Reading a nanobody interface through side-chain swaps

Target, a MerR family transcriptional regulator from the Terrabacteria group (possibly a single domain): MKTVNEVSKIAGISIRTLQYYDKIGLLKPSAYSESGYRLYGDEDLKVLQSILLFKALEFPLKEIKEIITSKHYSRNLKLKDKV

Starting nanobody: QVQLVESGGGSVQAGGSLRLSCAASGVLSSLDEIGWFRQAPGKQREFVAAIDVVFDSTYYADSVKGRFTITRDNAKNTMYLQMDSLKPEDTAVYYCNALLILRNGQSYDYWGQGTQVTVSS

Predicted complex (target, then binder):
Amino acid sequence: MKTVNEVSKIAGISIRTLQYYDKIGLLKPSAYSESGYRLYGDEDLKVLQSILLFKALEFPLKEIKEIITSKHYSRNLKLKDKV
Amino acid sequence: QVQLVESGGGSVQAGGSLRLSCAASGVLSSLDEIGWFRQAPGKQREFVAAIDVVFDSTYYADSVKGRFTITRDNAKNTMYLQMDSLKPEDTAVYYCNALLILRNGQSYDYWGQGTQVTVSS
Repeated sequence: MKTVNEVSKIAGISIRTLQYYDKIGLLKPSAYSESGYRLYGDEDLKVLQSILLFKALEFPLKEIKEIITSKHYSRNLKLKDKV
Repeated sequence: QVQLVESGGGSVQAGGSLRLSCAASGVLSSLDEIGWFRQAPGKQREFVAAIDVVFDSTYYADSVKGRFTITRDNAKNTMYLQMDSLKPEDTAVYYCNALLILRNGQSYDYWGQGTQVTVSS
């Protein structure tokens, strides 16, 4: 599990962007520390990479959220992890 | 660049109402989030209310829910904070805020100069 600060450094995005993604339900942390810090797992980081790819391709944020939160997309992401 | 200018602050007795305005020099609908923060003397700046511009959702701090209402008028490029049932603990400098998320995932926060709200008992 990684903190928001660690994810910010790895992904090269601001902490503020990650907080915004949590607020709008685009990428929520999988857990919280005892002191209330956001914690992200490996699956969350793969979802984040997909979000950043779609943003680089100039997809509107509404469309990205629909893609990322769809049942079909979540199932496909899990299957890729098992392969 | 976005410049934010607050107005409408002042003094009011407890139970009263005030309406704050934030006029923007940029287009509010092109931002990701717009809102209000406040800072009482000797305290950290705290969140009050926000509009998520992308999904048009509103968010409130628990301490103001049911008493404060955030709205915007895109034609006037202005957002508002209607503050009802004011309490002495609402006394603070209120700041207009705007968030821009860049394509590369970096972000900018724009801040107004602040407007004083004083609620006397």

The site is mostly helical. The target offers an aromatic and aliphatic surface at Tyr20, Tyr21, Ile24 and Leu61, positive charges at Arg16, Lys23, Lys55, Lys62 and Lys65, and hydroxyls at Ser14 and Thr17. A loop carries its acidic Glu58. All three of the nanobody's binding loops, CDR1 to CDR3, reach this surface. Residues are numbered sequentially along each chain, without an antibody numbering scheme.

Every structure and outcome here is computed, and no binding has been measured. Each variant carries swaps in the nanobody and is compared with the parent sequence, the best design up to that point.

What does F55Y+S107L, in CDR2 and CDR3, do to the starting design?

Prediction: Affinity falls sharply, and the variant has no reliable placement. In the parent, Phe55 lies against the target's Ile24, Lys62 and Lys65, while Ser107 hydrogen bonds to the target's Ser14. Tyrosine adds a hydroxyl to a largely nonpolar contact and leucine removes one from a polar contact; either could be responsible.

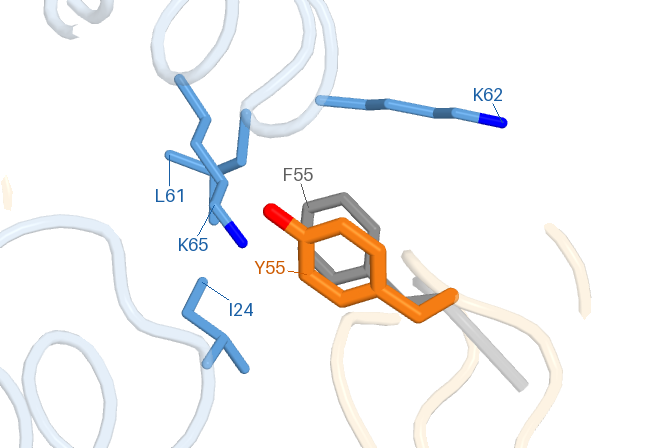
F55Y beside the target's Ile24, Leu61, Lys62 and Lys65, with the old side chain gray, the new one orange and target residues blue. Throughout, dashed lines are the polar contacts of just the one model drawn; the text counts only contacts that most of the models share.

How does V54N, in CDR2, fare?

Prediction: The variant is expected to be a stronger binder. Val54 rests against the target's Leu61. Asparagine keeps that contact and adds a hydrogen bond to the target's Tyr20, which valine's hydrocarbon side chain cannot make and which plausibly explains the gain. V54N joins the parent sequence.

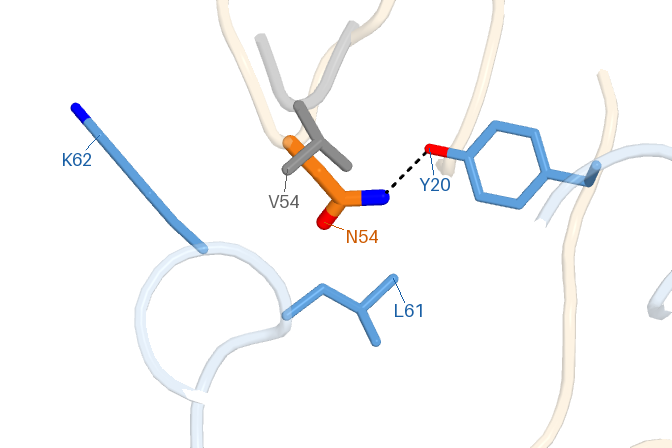
V54N with the target's Tyr20, Leu61 and Lys62.

What follows from D52F+F55Y, both in CDR2?

Prediction: The variant binds far more weakly in the model and finds no dependable position. The parent's Asp52 touches and hydrogen bonds to the target's Tyr20. Phenylalanine is bulkier and cannot make that bond, but the simultaneous change at Phe55, facing the target's Ile24, prevents assigning blame.

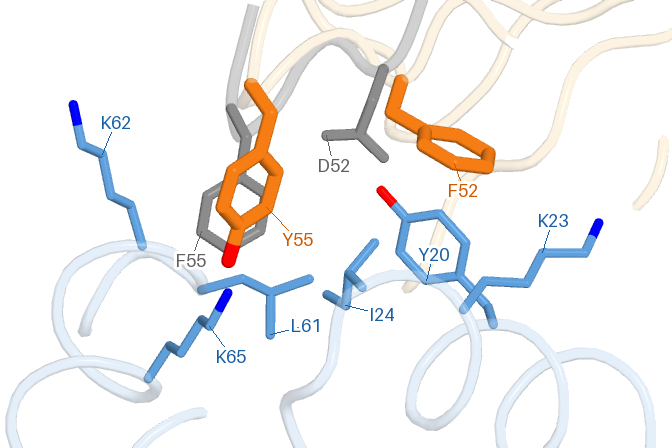
D52F+F55Y with the target's Tyr20, Lys23, Ile24, Leu61, Lys62 and Lys65.

And D52T+F55I, at the same positions?

Prediction: Affinity is much lower, with the complex left uncertain. Threonine can hydrogen bond but lacks aspartate's charge and may not reach the target's Tyr20. Isoleucine is hydrophobic but lacks the flat ring that Phe55 lays against the target's Ile24 and lysines. Either difference might matter.

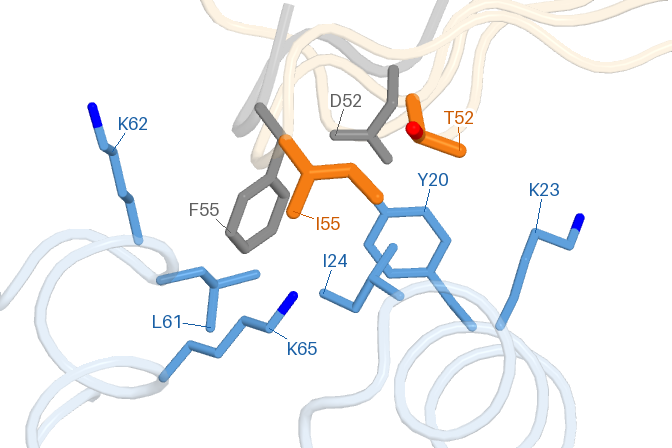
D52T+F55I with the target's Tyr20, Lys23, Ile24, Leu61, Lys62 and Lys65.

What is the effect of N54V+Q106G, in CDR2 and CDR3?

Prediction: The variant is expected to be a weaker binder. Valine retains the contact with the target's Leu61 but gives up the bond to Tyr20. Glycine loses Gln106's hydrogen bond to the backbone of the target's Gly12, and only grazes Ser14 and Thr17. The nanobody's Arg103 also loses a bond to the target's Ala56 backbone. These polar losses may add up.

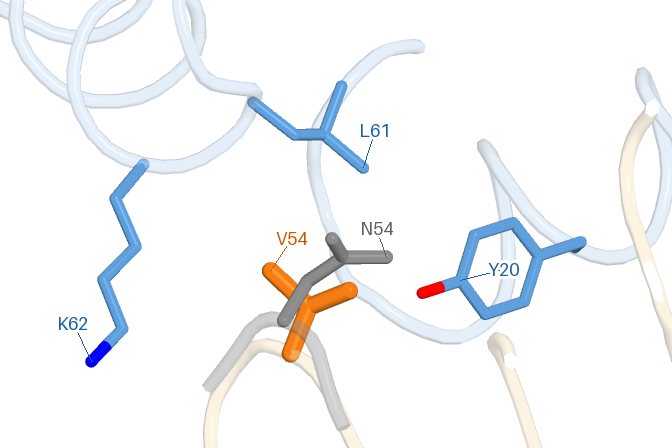
N54V with the target's Tyr20, Leu61 and Lys62.

How does D52M, in CDR2, compare with the parent?

Prediction: Affinity falls. Methionine leaves the target's Tyr20 and leans on Lys23 and Ile24 instead. The nanobody's Asp32 and Glu33 gain contacts with Tyr20, but Asn54 loses its hydrogen bond there, and Arg103 loses one to the target's Ala56. This lone swap suggests that Asp52 helps organize the bonding around Tyr20, which nonpolar contact does not replace.

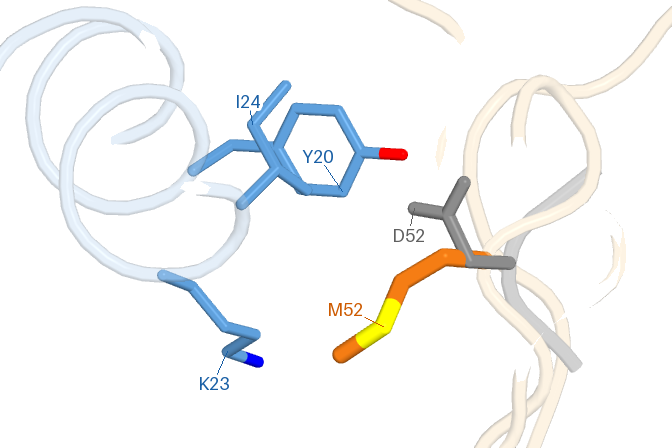
D52M with the target's Tyr20, Lys23 and Ile24.

What happens with F55L+L99I, in CDR2 and CDR3?

Prediction: A much weaker binder is expected, with no trustworthy arrangement on the target. In the parent, Phe55 covers the target's Ile24, and Leu99 meets its Arg16 and Tyr20. Both swaps preserve hydrophobicity, so shape may be the issue: one removes a ring, and the other moves a branch nearer the backbone.

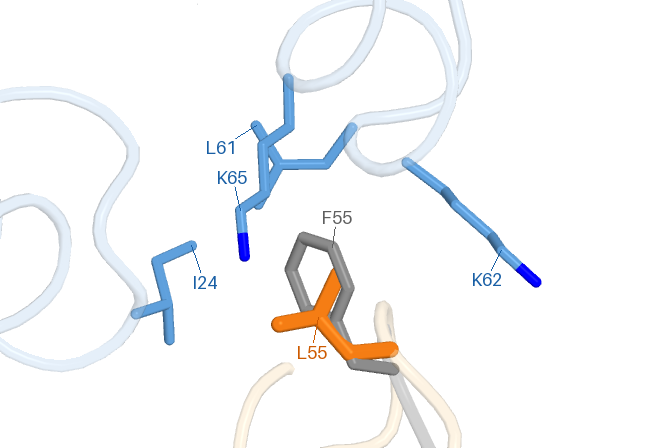
F55L with the target's Ile24, Leu61, Lys62 and Lys65.

Where does D32N+N54V, in CDR1 and CDR2, leave the design?

Prediction: Affinity is about unchanged. Asn32 touches the target's Tyr20 as aspartate does, while Val54 keeps the target's Leu61 and drops the bond to Tyr20. D32N may offset that loss, or the bond's value may depend on its surroundings; the contacts do not say which. The parent keeps Asp32 and Asn54.

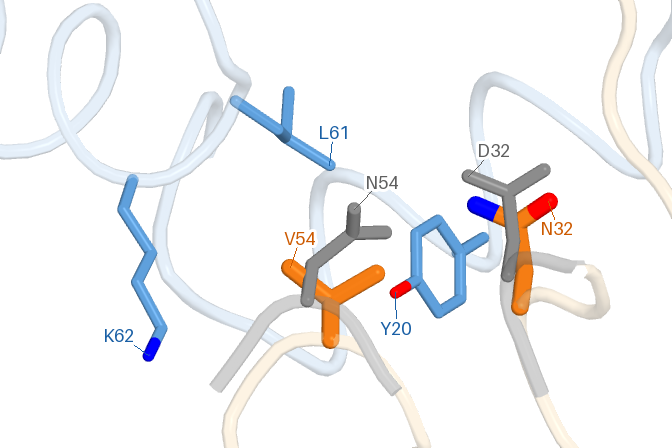
D32N+N54V with the target's Tyr20, Leu61 and Lys62.

What does Y59F do in CDR2?

Prediction: The variant binds about as tightly as the parent in the model. Either ring lies against the target's Lys23, so the hydroxyl appears dispensable. Added contacts from neighbouring residues to the target's Tyr20, Ile24 and Leu61 bring no clear benefit, and Tyr59 stays.

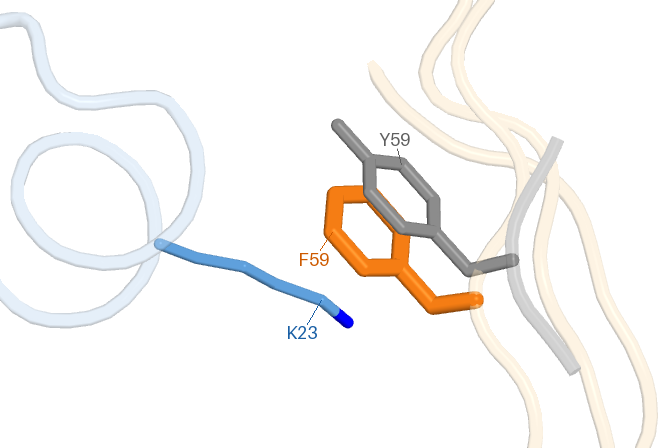
Y59F with the target's Lys23.

How does E33T+F55D, in CDR1 and CDR2, turn out?

Prediction: Affinity drops steeply, and the model cannot settle on a complex. The parent's Glu33 forms salt bridges with the target's Arg16 and Lys23, which neutral threonine cannot reproduce. Aspartate at 55 might suit the target's nearby lysines, but offers little to Ile24. Both swaps could contribute.

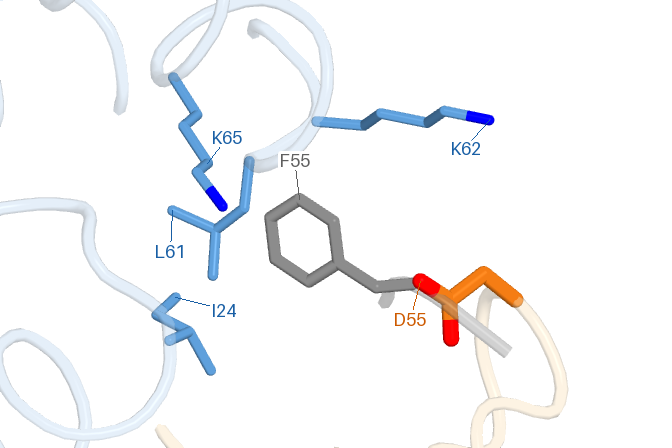
F55D overlaid on the parent's pose, with the target's Ile24, Leu61, Lys62 and Lys65.

What comes of L99F+Q106F, both in CDR3?

Prediction: Affinity rises. Phe99 keeps leucine's contacts with the target's Arg16 and Tyr20 and also reaches Thr17. Phe106 has no consistent partner, so the bond to the target's Gly12 disappears, as do backbone bonds from the nanobody's Gly105 to the target's Ser14 and Thr17. Meanwhile the nanobody's Asp32 and Glu33 gain contacts with Tyr20, and Asp52 with Ile24. A ring filling the space beside Arg16 and Tyr20 is a plausible benefit, although neither swap is tested alone. Both enter the parent sequence.

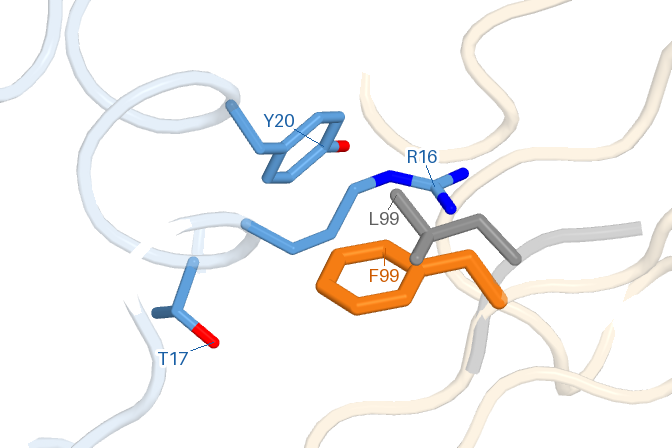
L99F with the target's Arg16, Thr17 and Tyr20.

What is the result of I101R+D109L, in CDR3?

Prediction: The variant is expected to bind far more weakly, and its placement is unresolved. The parent's Ile101 nestles among the target's Thr17, Tyr20, Tyr21 and Lys55, while Asp109 forms a salt bridge with the target's Arg16. One swap brings positive charge near a lysine and the other removes an arginine's partner, so both may clash with this basic surface.

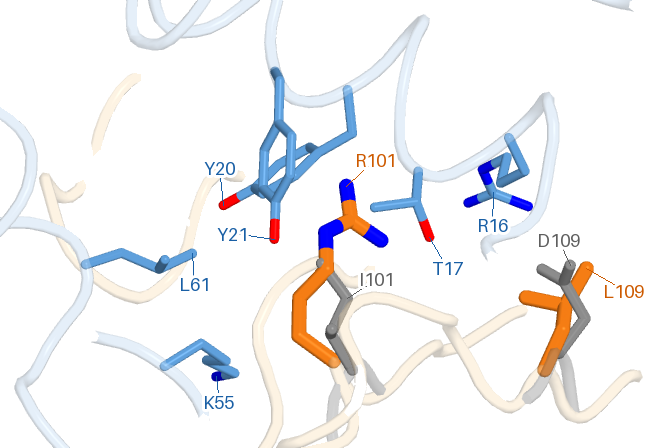
I101R+D109L overlaid on the parent's pose, with the target's Arg16, Thr17, Tyr20, Tyr21, Lys55 and Leu61.

How does CDR3 respond to I101P+R103Y?

Prediction: Affinity is far lower. Proline keeps the contact with the target's Thr17 and a backbone hydrogen bond to Lys55, but no longer reaches Tyr20 or Tyr21. Tyr103 touches the target's Lys55 and Ala56, giving up arginine's bonds to the Ala56 backbone and its salt bridge with Glu58. The nanobody's Ser107 loses its bonds to the target's Ser14 and Thr17. A new salt bridge from the nanobody's Asp32 to Lys55 apparently cannot compensate.

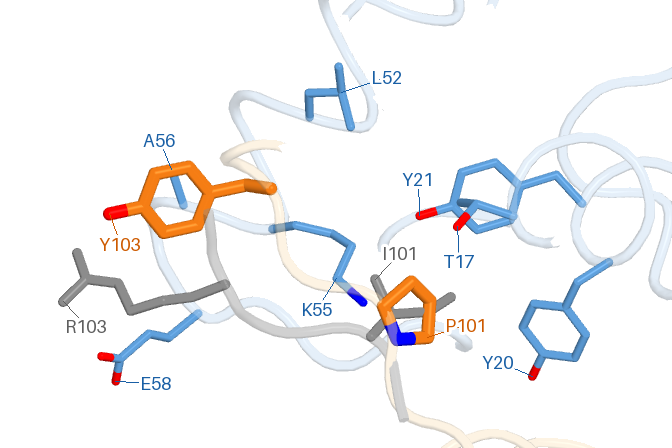
I101P+R103Y with the target's Thr17, Tyr20, Tyr21, Leu52, Lys55, Ala56 and Glu58.

What about F55T+Y59Q, in CDR2?

Prediction: Binding is modelled as much weaker, with no convincing fit. The parent's Phe55 lies against the target's Ile24, Lys62 and Lys65, and Tyr59 against its Lys23. Aromatic faces suit the hydrocarbon stems of lysines, and smaller polar side chains probably cover them less well.

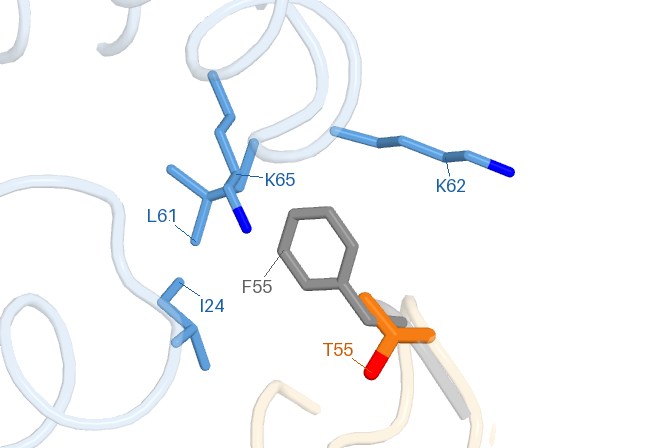
F55T overlaid on the parent's pose, with the target's Ile24, Leu61, Lys62 and Lys65.

What does F99Y+R103L, in CDR3, bring?

Prediction: Affinity stays roughly level. Tyr99 adds hydrogen bonds to the target's Ser14 and Thr17 and still meets Arg16, but loses Tyr20. Leu103 touches the target's Glu58 without arginine's salt bridge or bonds to Ala56. Gains and losses may cancel, but Arg103 is evidently replaceable in this setting. The parent is unchanged.

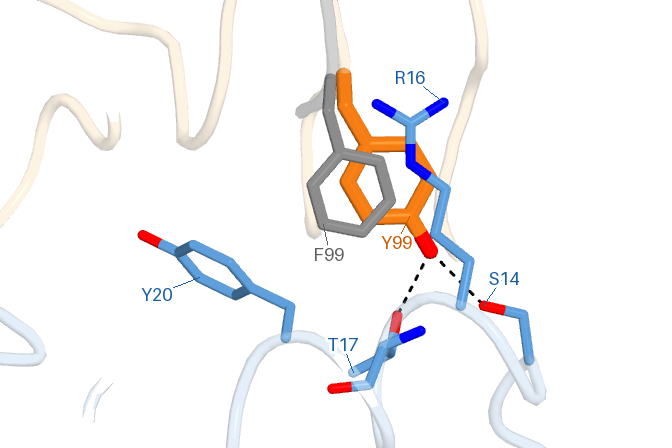
F99Y with the target's Ser14, Arg16, Thr17 and Tyr20.

How does L102A+G105S, in CDR3, perform?

Prediction: The variant binds far more tightly in the model. Alanine, like leucine, only brushes the target's Lys55. Gly105 skims the target's Ile13, and serine adds faint contacts with Leu52 and Lys55, while the nanobody's Ser107 loses a bond to the target's Thr17. These contacts do not explain so large a gain. Trimming a little-used leucine or restricting a flexible glycine might favor the bound loop shape. Both swaps are carried forward.

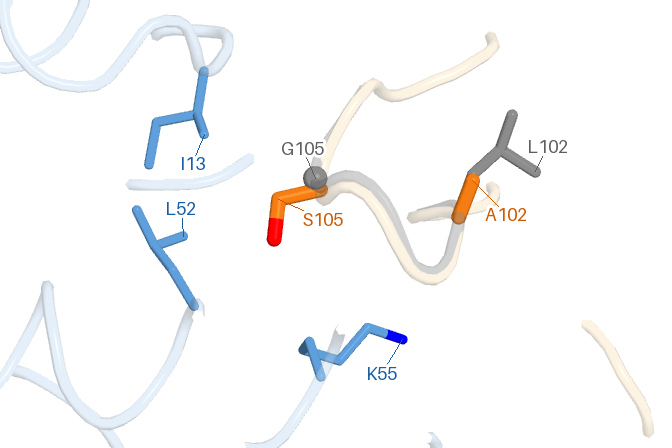
L102A+G105S with the target's Ile13, Leu52 and Lys55.

What happens with D32F+E33D, in CDR1?

Prediction: Affinity falls a long way, and the binding geometry is uncertain. Both parent residues touch the target's Tyr20, Asp32 also bonding to it through its backbone, and Glu33 bridges the target's Arg16 and Lys23. Phenylalanine may crowd Tyr20, or the shorter aspartate may fail to span the two charges.

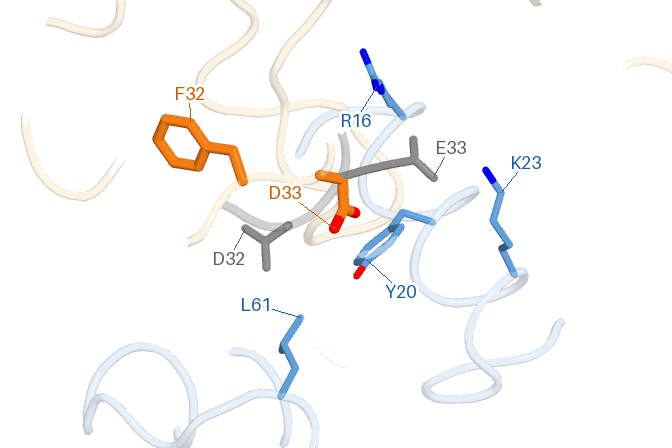
D32F+E33D overlaid on the parent's pose, with the target's Arg16, Tyr20, Lys23 and Leu61.

What is the effect of D52W+R103G, in CDR2 and CDR3?

Prediction: The variant is expected to be a far weaker binder and has no well-defined position. Tryptophan puts a large ring where Asp52 bonds to the target's Tyr20 and touches Ile24. Glycine removes the side chain that reaches the target's Glu58 and may loosen CDR3. Their separate effects are unknown.

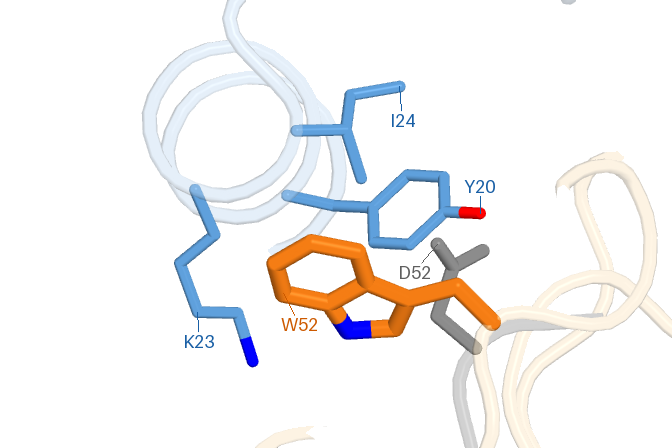
D52W with the target's Tyr20, Lys23 and Ile24.

The best design overall carries V54N+L99F+L102A+G105S+Q106F. Its interface is modelled with confidence, and its predicted affinity is far higher than that of the start.

Final nanobody: QVQLVESGGGSVQAGGSLRLSCAASGVLSSLDEIGWFRQAPGKQREFVAAIDVNFDSTYYADSVKGRFTITRDNAKNTMYLQMDSLKPEDTAVYYCNAFLIARNSFSYDYWGQGTQVTVSS

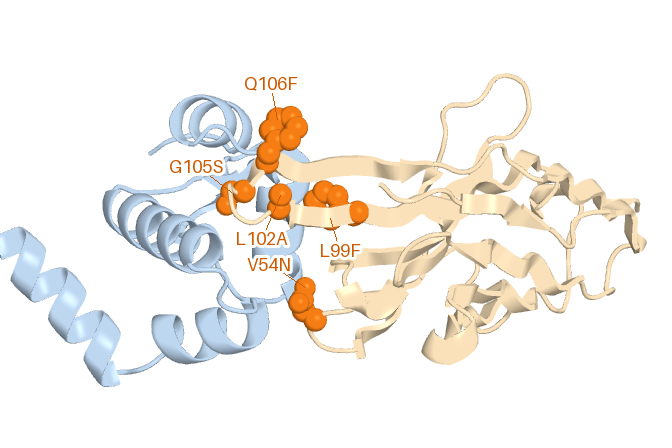
The whole final complex, with the target pale blue, the nanobody pale orange and side chains that differ from the start as orange spheres.

What, then, does this target want? The predictions favor surrounding its Tyr20 with both polar and nonpolar partners: Asp52 and Asn54 for hydrogen bonds, an aromatic ring at 99 and hydrophobic Ile101. Single swaps support Asp52 and Asn54, though the advantage of Asn54 disappears in a comparison that also changes position 32.

They favor acidic Glu33 and Asp109 opposite the target's Arg16, with Glu33 also reaching Lys23, and a ring at 59, with or without a hydroxyl. Phe55 is the safest choice against the target's Ile24, Lys62 and Lys65: every replacement fares badly, though always alongside another swap. In CDR3 they favor small Ala102 and Ser105 together, with Ser107 retained beside the target's Ser14. Arg103 complements the target's Glu58, but leucine is tolerated when paired with Tyr99.

The changes to avoid, on these predictions, are bulky nonpolar residues at 52 and, less certainly because they come in pairs, losing Phe55, shortening or neutralizing the acids facing Arg16, and placing arginine or proline at 101.